# A helical minibinder for a Prevotella RNA polymerase alpha C-terminal domain protein

The binder covers a mostly helical patch of its target, an RNA polymerase alpha subunit C-terminal domain-containing protein from Prevotella. On this surface a tyrosine and an isoleucine offer nonpolar packing, two asparagines offer hydrogen bonds, and arginines and aspartates supply charges of both signs.

Target sequence: MVQGEIELSEEMKQILSTSIYDVGFSRRTINALGNADLRYIKEVVNLTDGQLLRVPNFGRTCLEEVKNYAKEKGLIVGGKY

Starting binder, 64 residues: NKMLEKAKRMIKEIDMKIAIVEEMIKRVSGSSRRKGLKQILTTLKNILGDLHLLRLAIIKMINQ

Predicted starting complex, target first:
């Protein structure tokens, strides 16, 4: 674990605590994430592209939605948040 | 105004349904060993998602 490099701003902590239901994802994306018991953005972006694509019914269109949101908020899919 | 108050009432009703569905999911999750309960759980989680989508749509309507 990298010392001090995992300190997050309060703004980033709030973004990571956002519910998947509040971000405007499509029904397909919400259903896939919810059925995989992924409730918060932190949980989603801590998974890699490959891990997300293994979620049942979560395809590349769903991945694009998540990546677009992550980019908008300054997050990296597959990060270590 | 009357439209804003109707929308606020709808959000309150949706939040009550969300709480009910969340409780149902909790109870089913504790008993998911039985045949058929897995499908019920999936359906409940999809209903929860739809309730949240409806809630968000109403919020966007209010904010126009």
């Amino acid at each position: 674990m990298v010392q001090g490099e995992i300190e997050l701003s309060e703004e980033m902590k709030q973004i990571l605590s956002t519910s998947i239901y509040d971000v405007g994802f499509s029904r397909r994306t919400i259903n896939a994430l919810g059925n995989a018991d992924l409730r918060y953005i932190k949980e989603v972006v801590n998974l890699t592209d490959g891990q997300l694509l293994r979620v049942p019914n979560f395809g590349r269109t769903c991945l694009e939605e998540v990546k677009n949101y992550a980019k908008e908020k300054g997050l990296i899919v597959g990060g270590k948040y | 105004n009357k439209m804003l108050e109707k929308a606020k009432r709808m959000i309150k009703e949706i939040d009550m349904k969300i709480a009910i569905v969340e409780e149902m999911i909790k109870r089913v999750s504790g008993s998911s060993r039985r045949k058929g309960l897995k499908q019920i759980l999936t359906t409940l989680k999809n209903i929860l998602g739809d309730l949240h989508l409806l809630r968000l749509a109403i919020i966007k309507m209010i904010n126009q």

At the start, the binder's second helix does most of the touching, meeting target Y21, R27, I30, N31, N35 and D37, while its first helix reaches target R39. All structures and binding effects here come from computation rather than measurement. Each mutant is built on and compared with the reference, meaning the best design so far.

## The salt bridges and the flank of target Y21

The first mutant combines E22N and K45L. Binder E22, on the first helix, forms a salt bridge with target R39; binder K45, on the second, pairs with target D37 and rests against N35. According to the prediction, the two replacements make the binder far worse at holding the target. No reliable pose emerges. The loss of two charge pairs is a likely cause, though their shares cannot be separated.

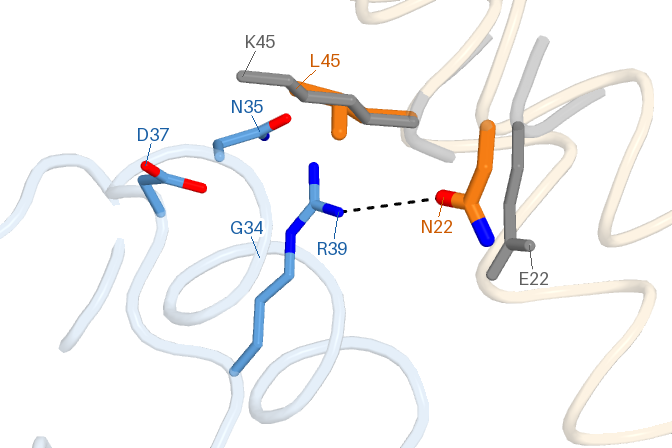
Binder K45L and E22N near target G34, N35, D37 and R39, with old side chains in gray, new ones in orange and target residues in blue. Dashes in these pictures mark polar contacts in a single prediction; a bond that most other predictions lack is treated as absent in the text.

D50L replaces the second-helix aspartate that pairs with target R27. Computed binding shows a large loss relative to the reference, and the binder cannot be placed with confidence. Leucine has no charge to offer an arginine, so this single replacement suggests that the salt bridge matters.

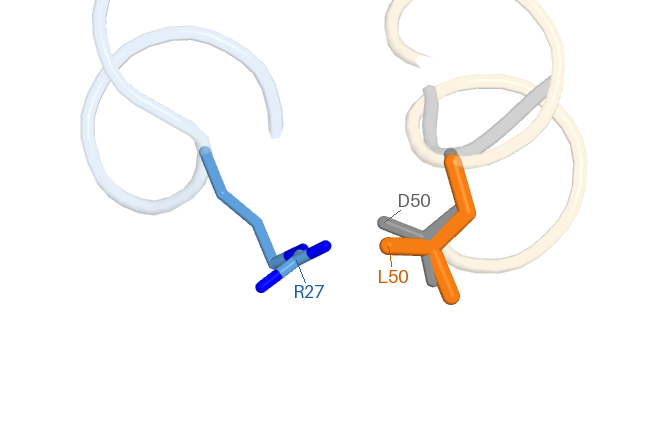
Binder D50L beside target R27, with the mutant laid onto the reference pose.

E22Y and H52I change the binder's partner for target R39 and a histidine that lies against target Y21. Relative to the reference, the pair seems to strongly disfavor complex formation in the model. The pose is too uncertain to yield contacts. Removing a negative charge, giving up a flat ring beside the tyrosine, or both could be responsible.

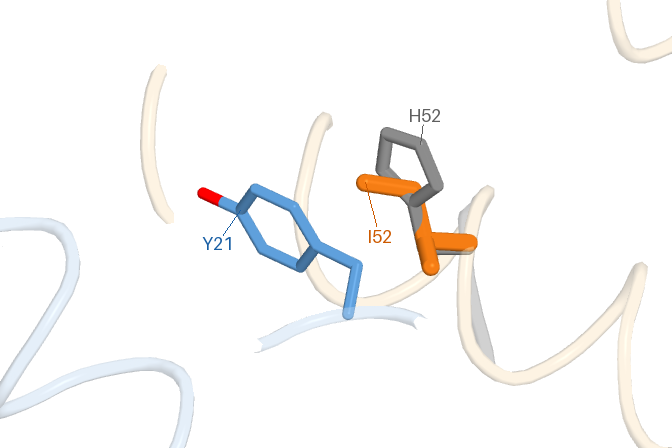
Binder H52I beside target Y21, with the mutant overlaid on the reference pose.

## The middle of the second helix

N46D alters a binder asparagine that leans on target N31 and hydrogen-bonds to N35. Per the model, it probably impairs recognition of the target. D46 keeps the hydrogen bond but not the packing, and the bridge from binder E22 to target R39 also disappears. Aspartate has almost the same shape, so the added charge or the missing amide donor may be unsettling the fit.

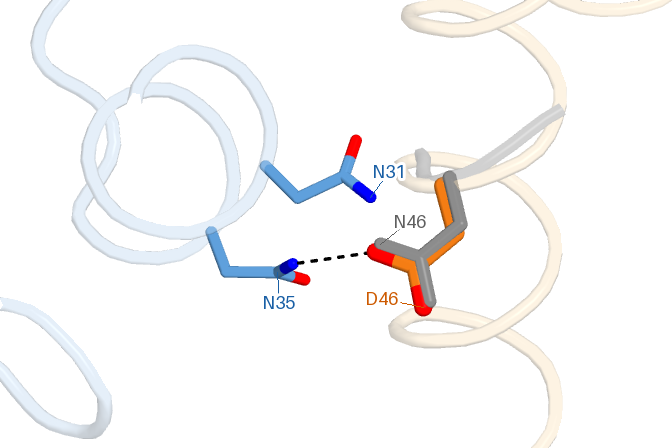
Binder N46D with target N31 and N35.

I47T and G49F involve two quiet binder positions: I47 has no steady contact, and G49 only grazes target Y21, I30 and N31. The expected effect on affinity is severely detrimental, and no dependable pose results. A phenyl ring may be too bulky where the helix passes close to the target, or threonine may weaken the binder's own fold.

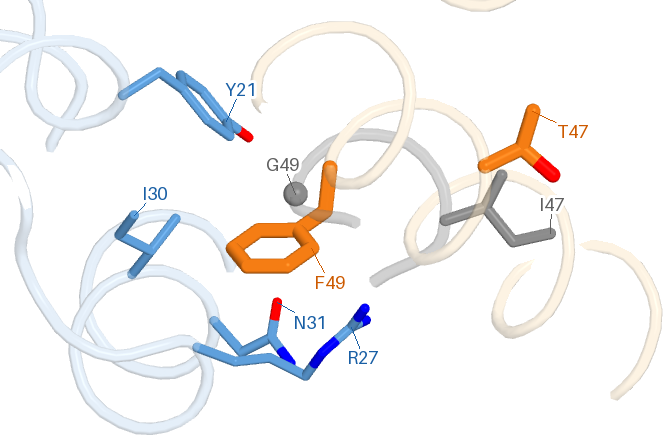
Binder G49F and I47T with target Y21, R27, I30 and N31.

In the mutant with T42N and L48M, the outgoing threonine brushes target N35 and the leucine sits against target Y21. The prediction is that this binder holds the target far less well. Its placement is uncertain, so contacts cannot explain the drop. Methionine's flexibility and asparagine's weak preference for helices are both possible costs.

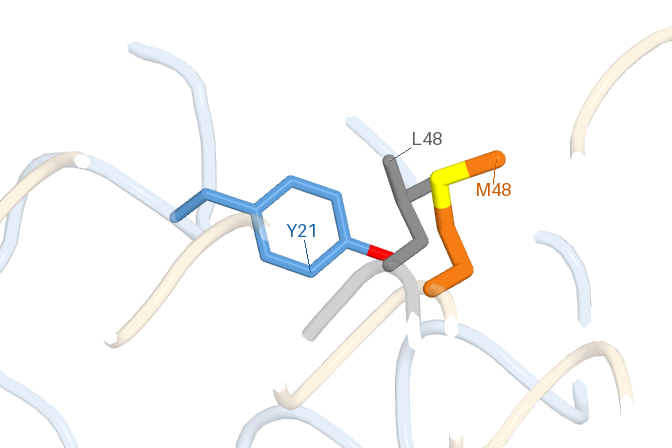
Binder L48M next to target Y21.

N46S and D50K change the binder's contact with target N31 and N35 together with its bridge to R27. Modelled binding falls far below that of the reference, with no trustworthy pose. Lysine would put a positive charge opposite the arginine. Together with D50L, this points to a need for an acid at position 50, although the shorter serine may add to the loss.

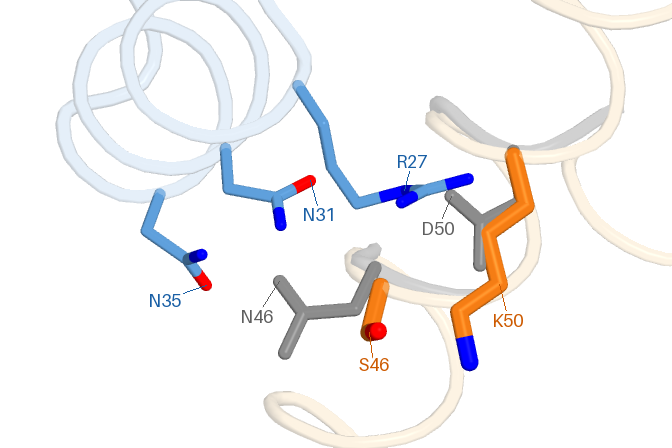
Binder N46S and D50K with target R27, N31 and N35, the mutant superimposed on the reference pose.

E22K reverses the charge facing target R39, while L53I reshapes a binder leucine nestled against target R27 and I30. Compared with the reference, the predicted complex seems strongly disfavored, and its geometry is unresolved. Repulsion between lysine and arginine is a plausible reason, but isoleucine, which branches nearer the backbone, may also fit less well.

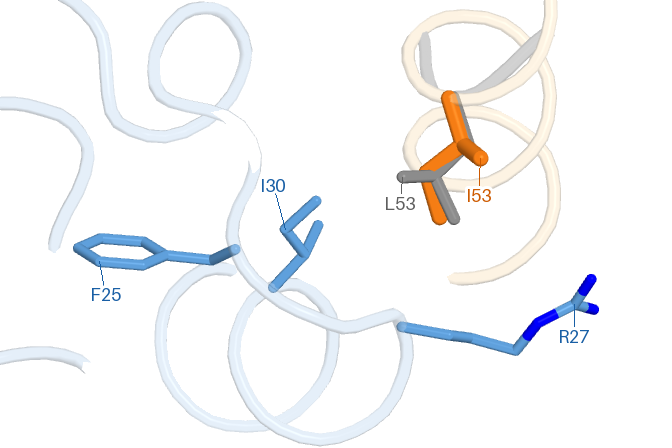
Binder L53I with target F25, R27 and I30.

G49N, on its own, puts an amide where the binder's glycine lightly meets target Y21, I30 and N31. In the model, recognition is probably badly impaired. There is no convincing pose to inspect; one reading is that the starting interface does not readily accommodate a side chain here.

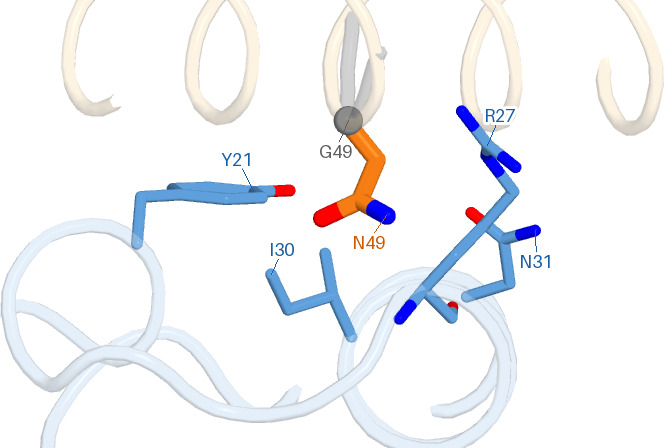
Binder G49N with target Y21, R27, I30 and N31, the mutant laid onto the reference pose.

N46G removes the binder side chain that touches target N31 and bonds to N35. The predicted effect on affinity is detrimental, so the starting design remains the reference. Glycine makes only faint contact with N31, and the hydrogen bond is gone. As with N46D, binder E22 loses target R39, which suggests that position 46 helps set how the whole binder sits.

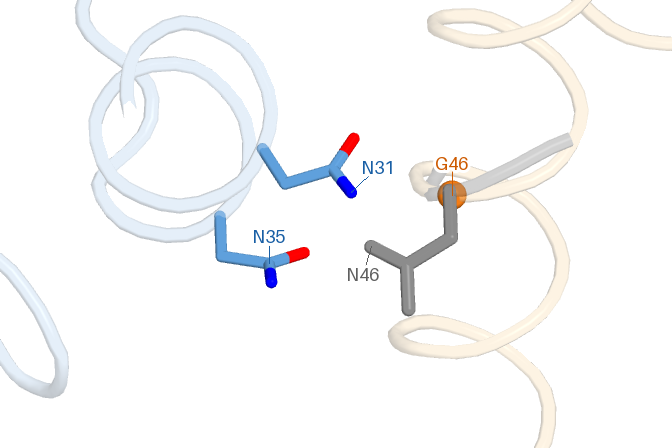
Binder N46G with target N31 and N35.

## Around target N35, D37 and R39

E22D shortens the binder acid paired with target R39, and L48Y replaces the leucine lying on target Y21. According to the prediction, they make the binder better at holding the target, and both enter the reference. Binder D22 keeps the salt bridge. Y48 still meets Y21 and now also packs against R39 and hydrogen-bonds to it. A ring with a polar tip seems well suited to spanning these two target residues, though the shorter acid may share the credit.

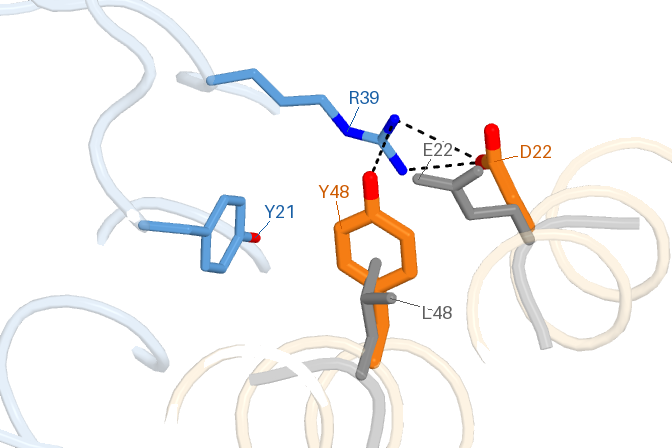
Binder L48Y and E22D with target Y21 and R39.

N46H and H52Y enlarge two binder residues. In the current reference, N46 hydrogen-bonds to target N35 and H52 rests on target Y21. Computed binding shows a loss, and neither replacement is kept. H46 retains the hydrogen bond and adds packing against target N31, and Y52 stays on Y21, but binder K45 no longer lies against N35. The larger side chains may disturb their neighbors even while their own contacts look sound.

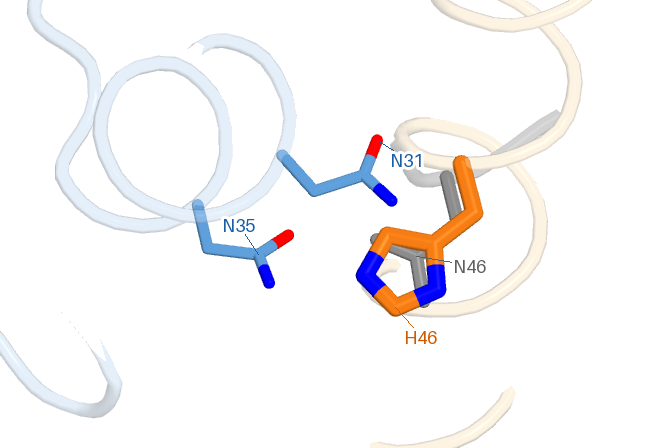
Binder N46H with target N31 and N35.

S29K changes a first-helix serine with no steady target contact, and G49N again replaces the glycine skimming target Y21, I30 and N31. Relative to the reference, the pair seems to favor complex formation in the model, and both are carried forward. K29 forms a salt bridge with target D37. N49 hydrogen-bonds to target Y21 and N35 and packs against Y21 and I30, while binder K45 gains a hydrogen bond to the backbone of N35.

The same asparagine brings a large predicted loss when placed alone in the starting design, so its effect appears to depend on its surroundings. Binder K29, or the D22 and Y48 already present, may seat the helix so that the amide finds partners. This mutant does not isolate the contribution of either replacement.

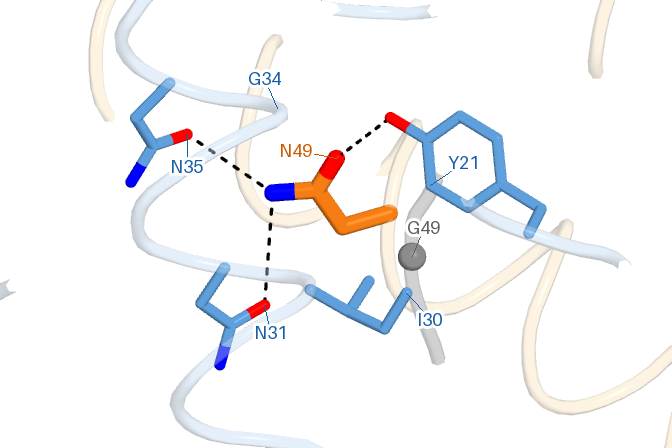
Binder G49N among target Y21, I30, N31, G34 and N35.

## The edges of the interface and beyond

L56Y, farther along the second helix, replaces a leucine that scarcely reaches target Y21. Per the model, it probably enhances recognition, and it joins the reference. Y56 lies against target D22 and G24. The longer, flat side chain likely covers surface that leucine cannot reach, including backbone left accessible by the glycine.

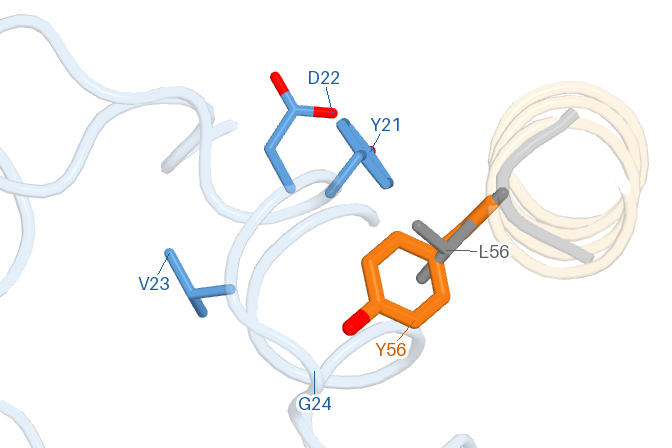
Binder L56Y with target Y21, D22, V23 and G24.

K8E and L54Q change one residue on each binder helix, neither in steady contact with the target. The expected effect on affinity is beneficial, and both are retained. The new residues make no steady contact either, so the interface does not explain the gain. An indirect effect through overall charge or helix packing is possible.

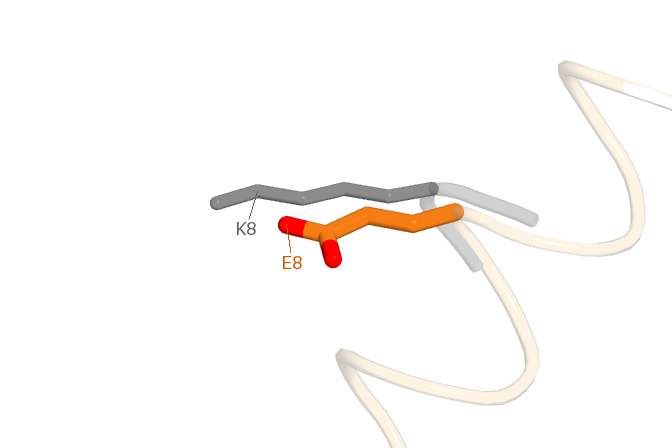
Binder K8E, with no target residue near enough to be drawn.

Y48L and Y56L return two binder tyrosines to leucine; the first engages target Y21 and R39, the second target D22 and G24. The mutant is predicted to be far worse at holding the target, so the tyrosines stay. L48 only grazes R39, and L56 only grazes Y21. The bridges from binder D22 to target R39 and from binder D50 to target R27 also vanish, suggesting that one or both rings help hold the binder where those charges can pair.

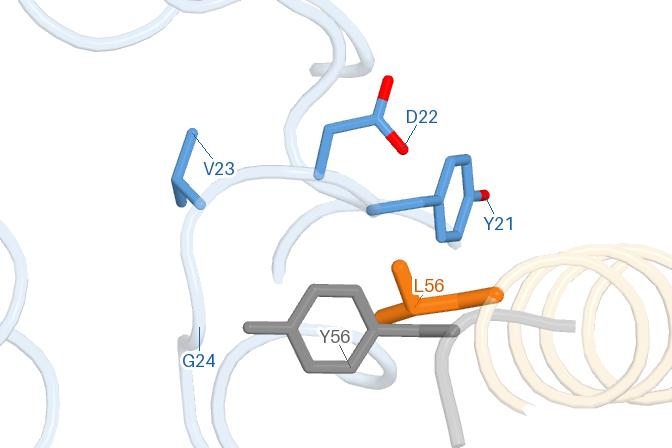
Binder Y56L with target Y21, D22, V23 and G24.

I25L and K29N both lie on the binder's first helix, where I25 brushes target R39 and K29 pairs with target D37. Modelled binding comes out below the reference, which is unchanged. L25 touches R39 just as lightly, while N29 has no steady contact. The missing salt bridge is the likelier cause, though an effect of I25L is not excluded.

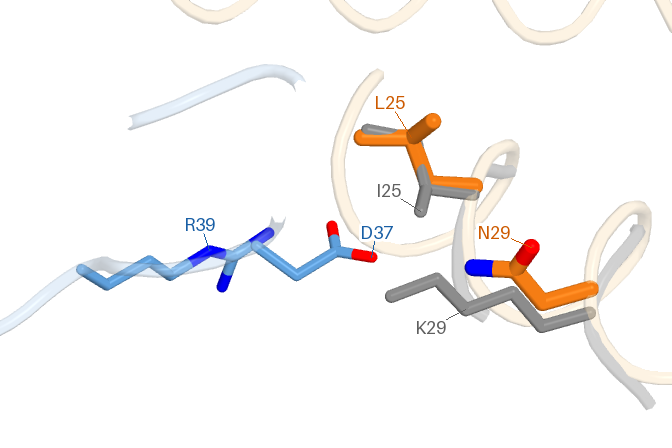
Binder I25L and K29N with target D37 and R39.

## The whole interface

The best design carries K8E, E22D, S29K, L48Y, G49N, L54Q and L56Y. It is predicted to bind far better than the start, and its interface is modelled with confidence.

Final binder: NKMLEKAERMIKEIDMKIAIVDEMIKRVKGSSRRKGLKQILTTLKNIYNDLHLQRYAIIKMINQ

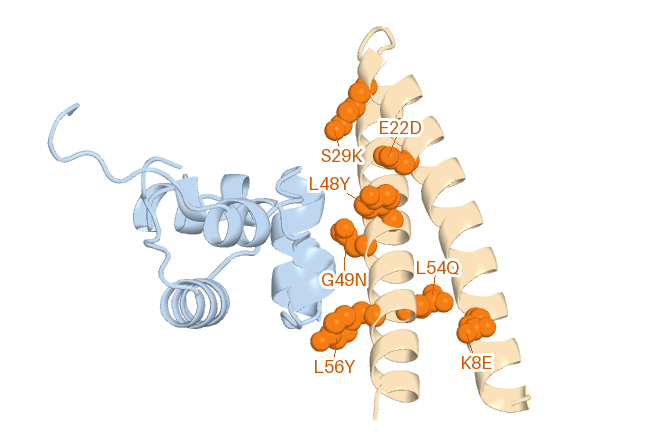
The final complex, with the target in pale blue, the binder in pale orange and side chains that differ from the start as orange spheres.

The predictions favor a binder that answers three target charges: an acid at binder position 22 for R39, an aspartate at 50 for R27, and lysines at 29 and 45 for D37. Between these they favor small amides, with binder N46 bonding to target N35 and binder N49 to target Y21 and N35. Position 49 calls for care, since its asparagine is favored only in designs that also carry D22, K29 and Y48.

For packing, the preferred arrangement has binder H52 on target Y21, binder L53 on target R27 and I30, and two tyrosines: Y48 spanning target Y21 and R39, and Y56 covering target D22 and G24. The predictions argue against neutralizing or reversing the paired charges, exchanging N46 for an acid or glycine, and shrinking both tyrosines to leucine. Less directly, because the evidence comes from double mutants, they also discourage a bulky ring at 49 and enlarging 46 and 52 together.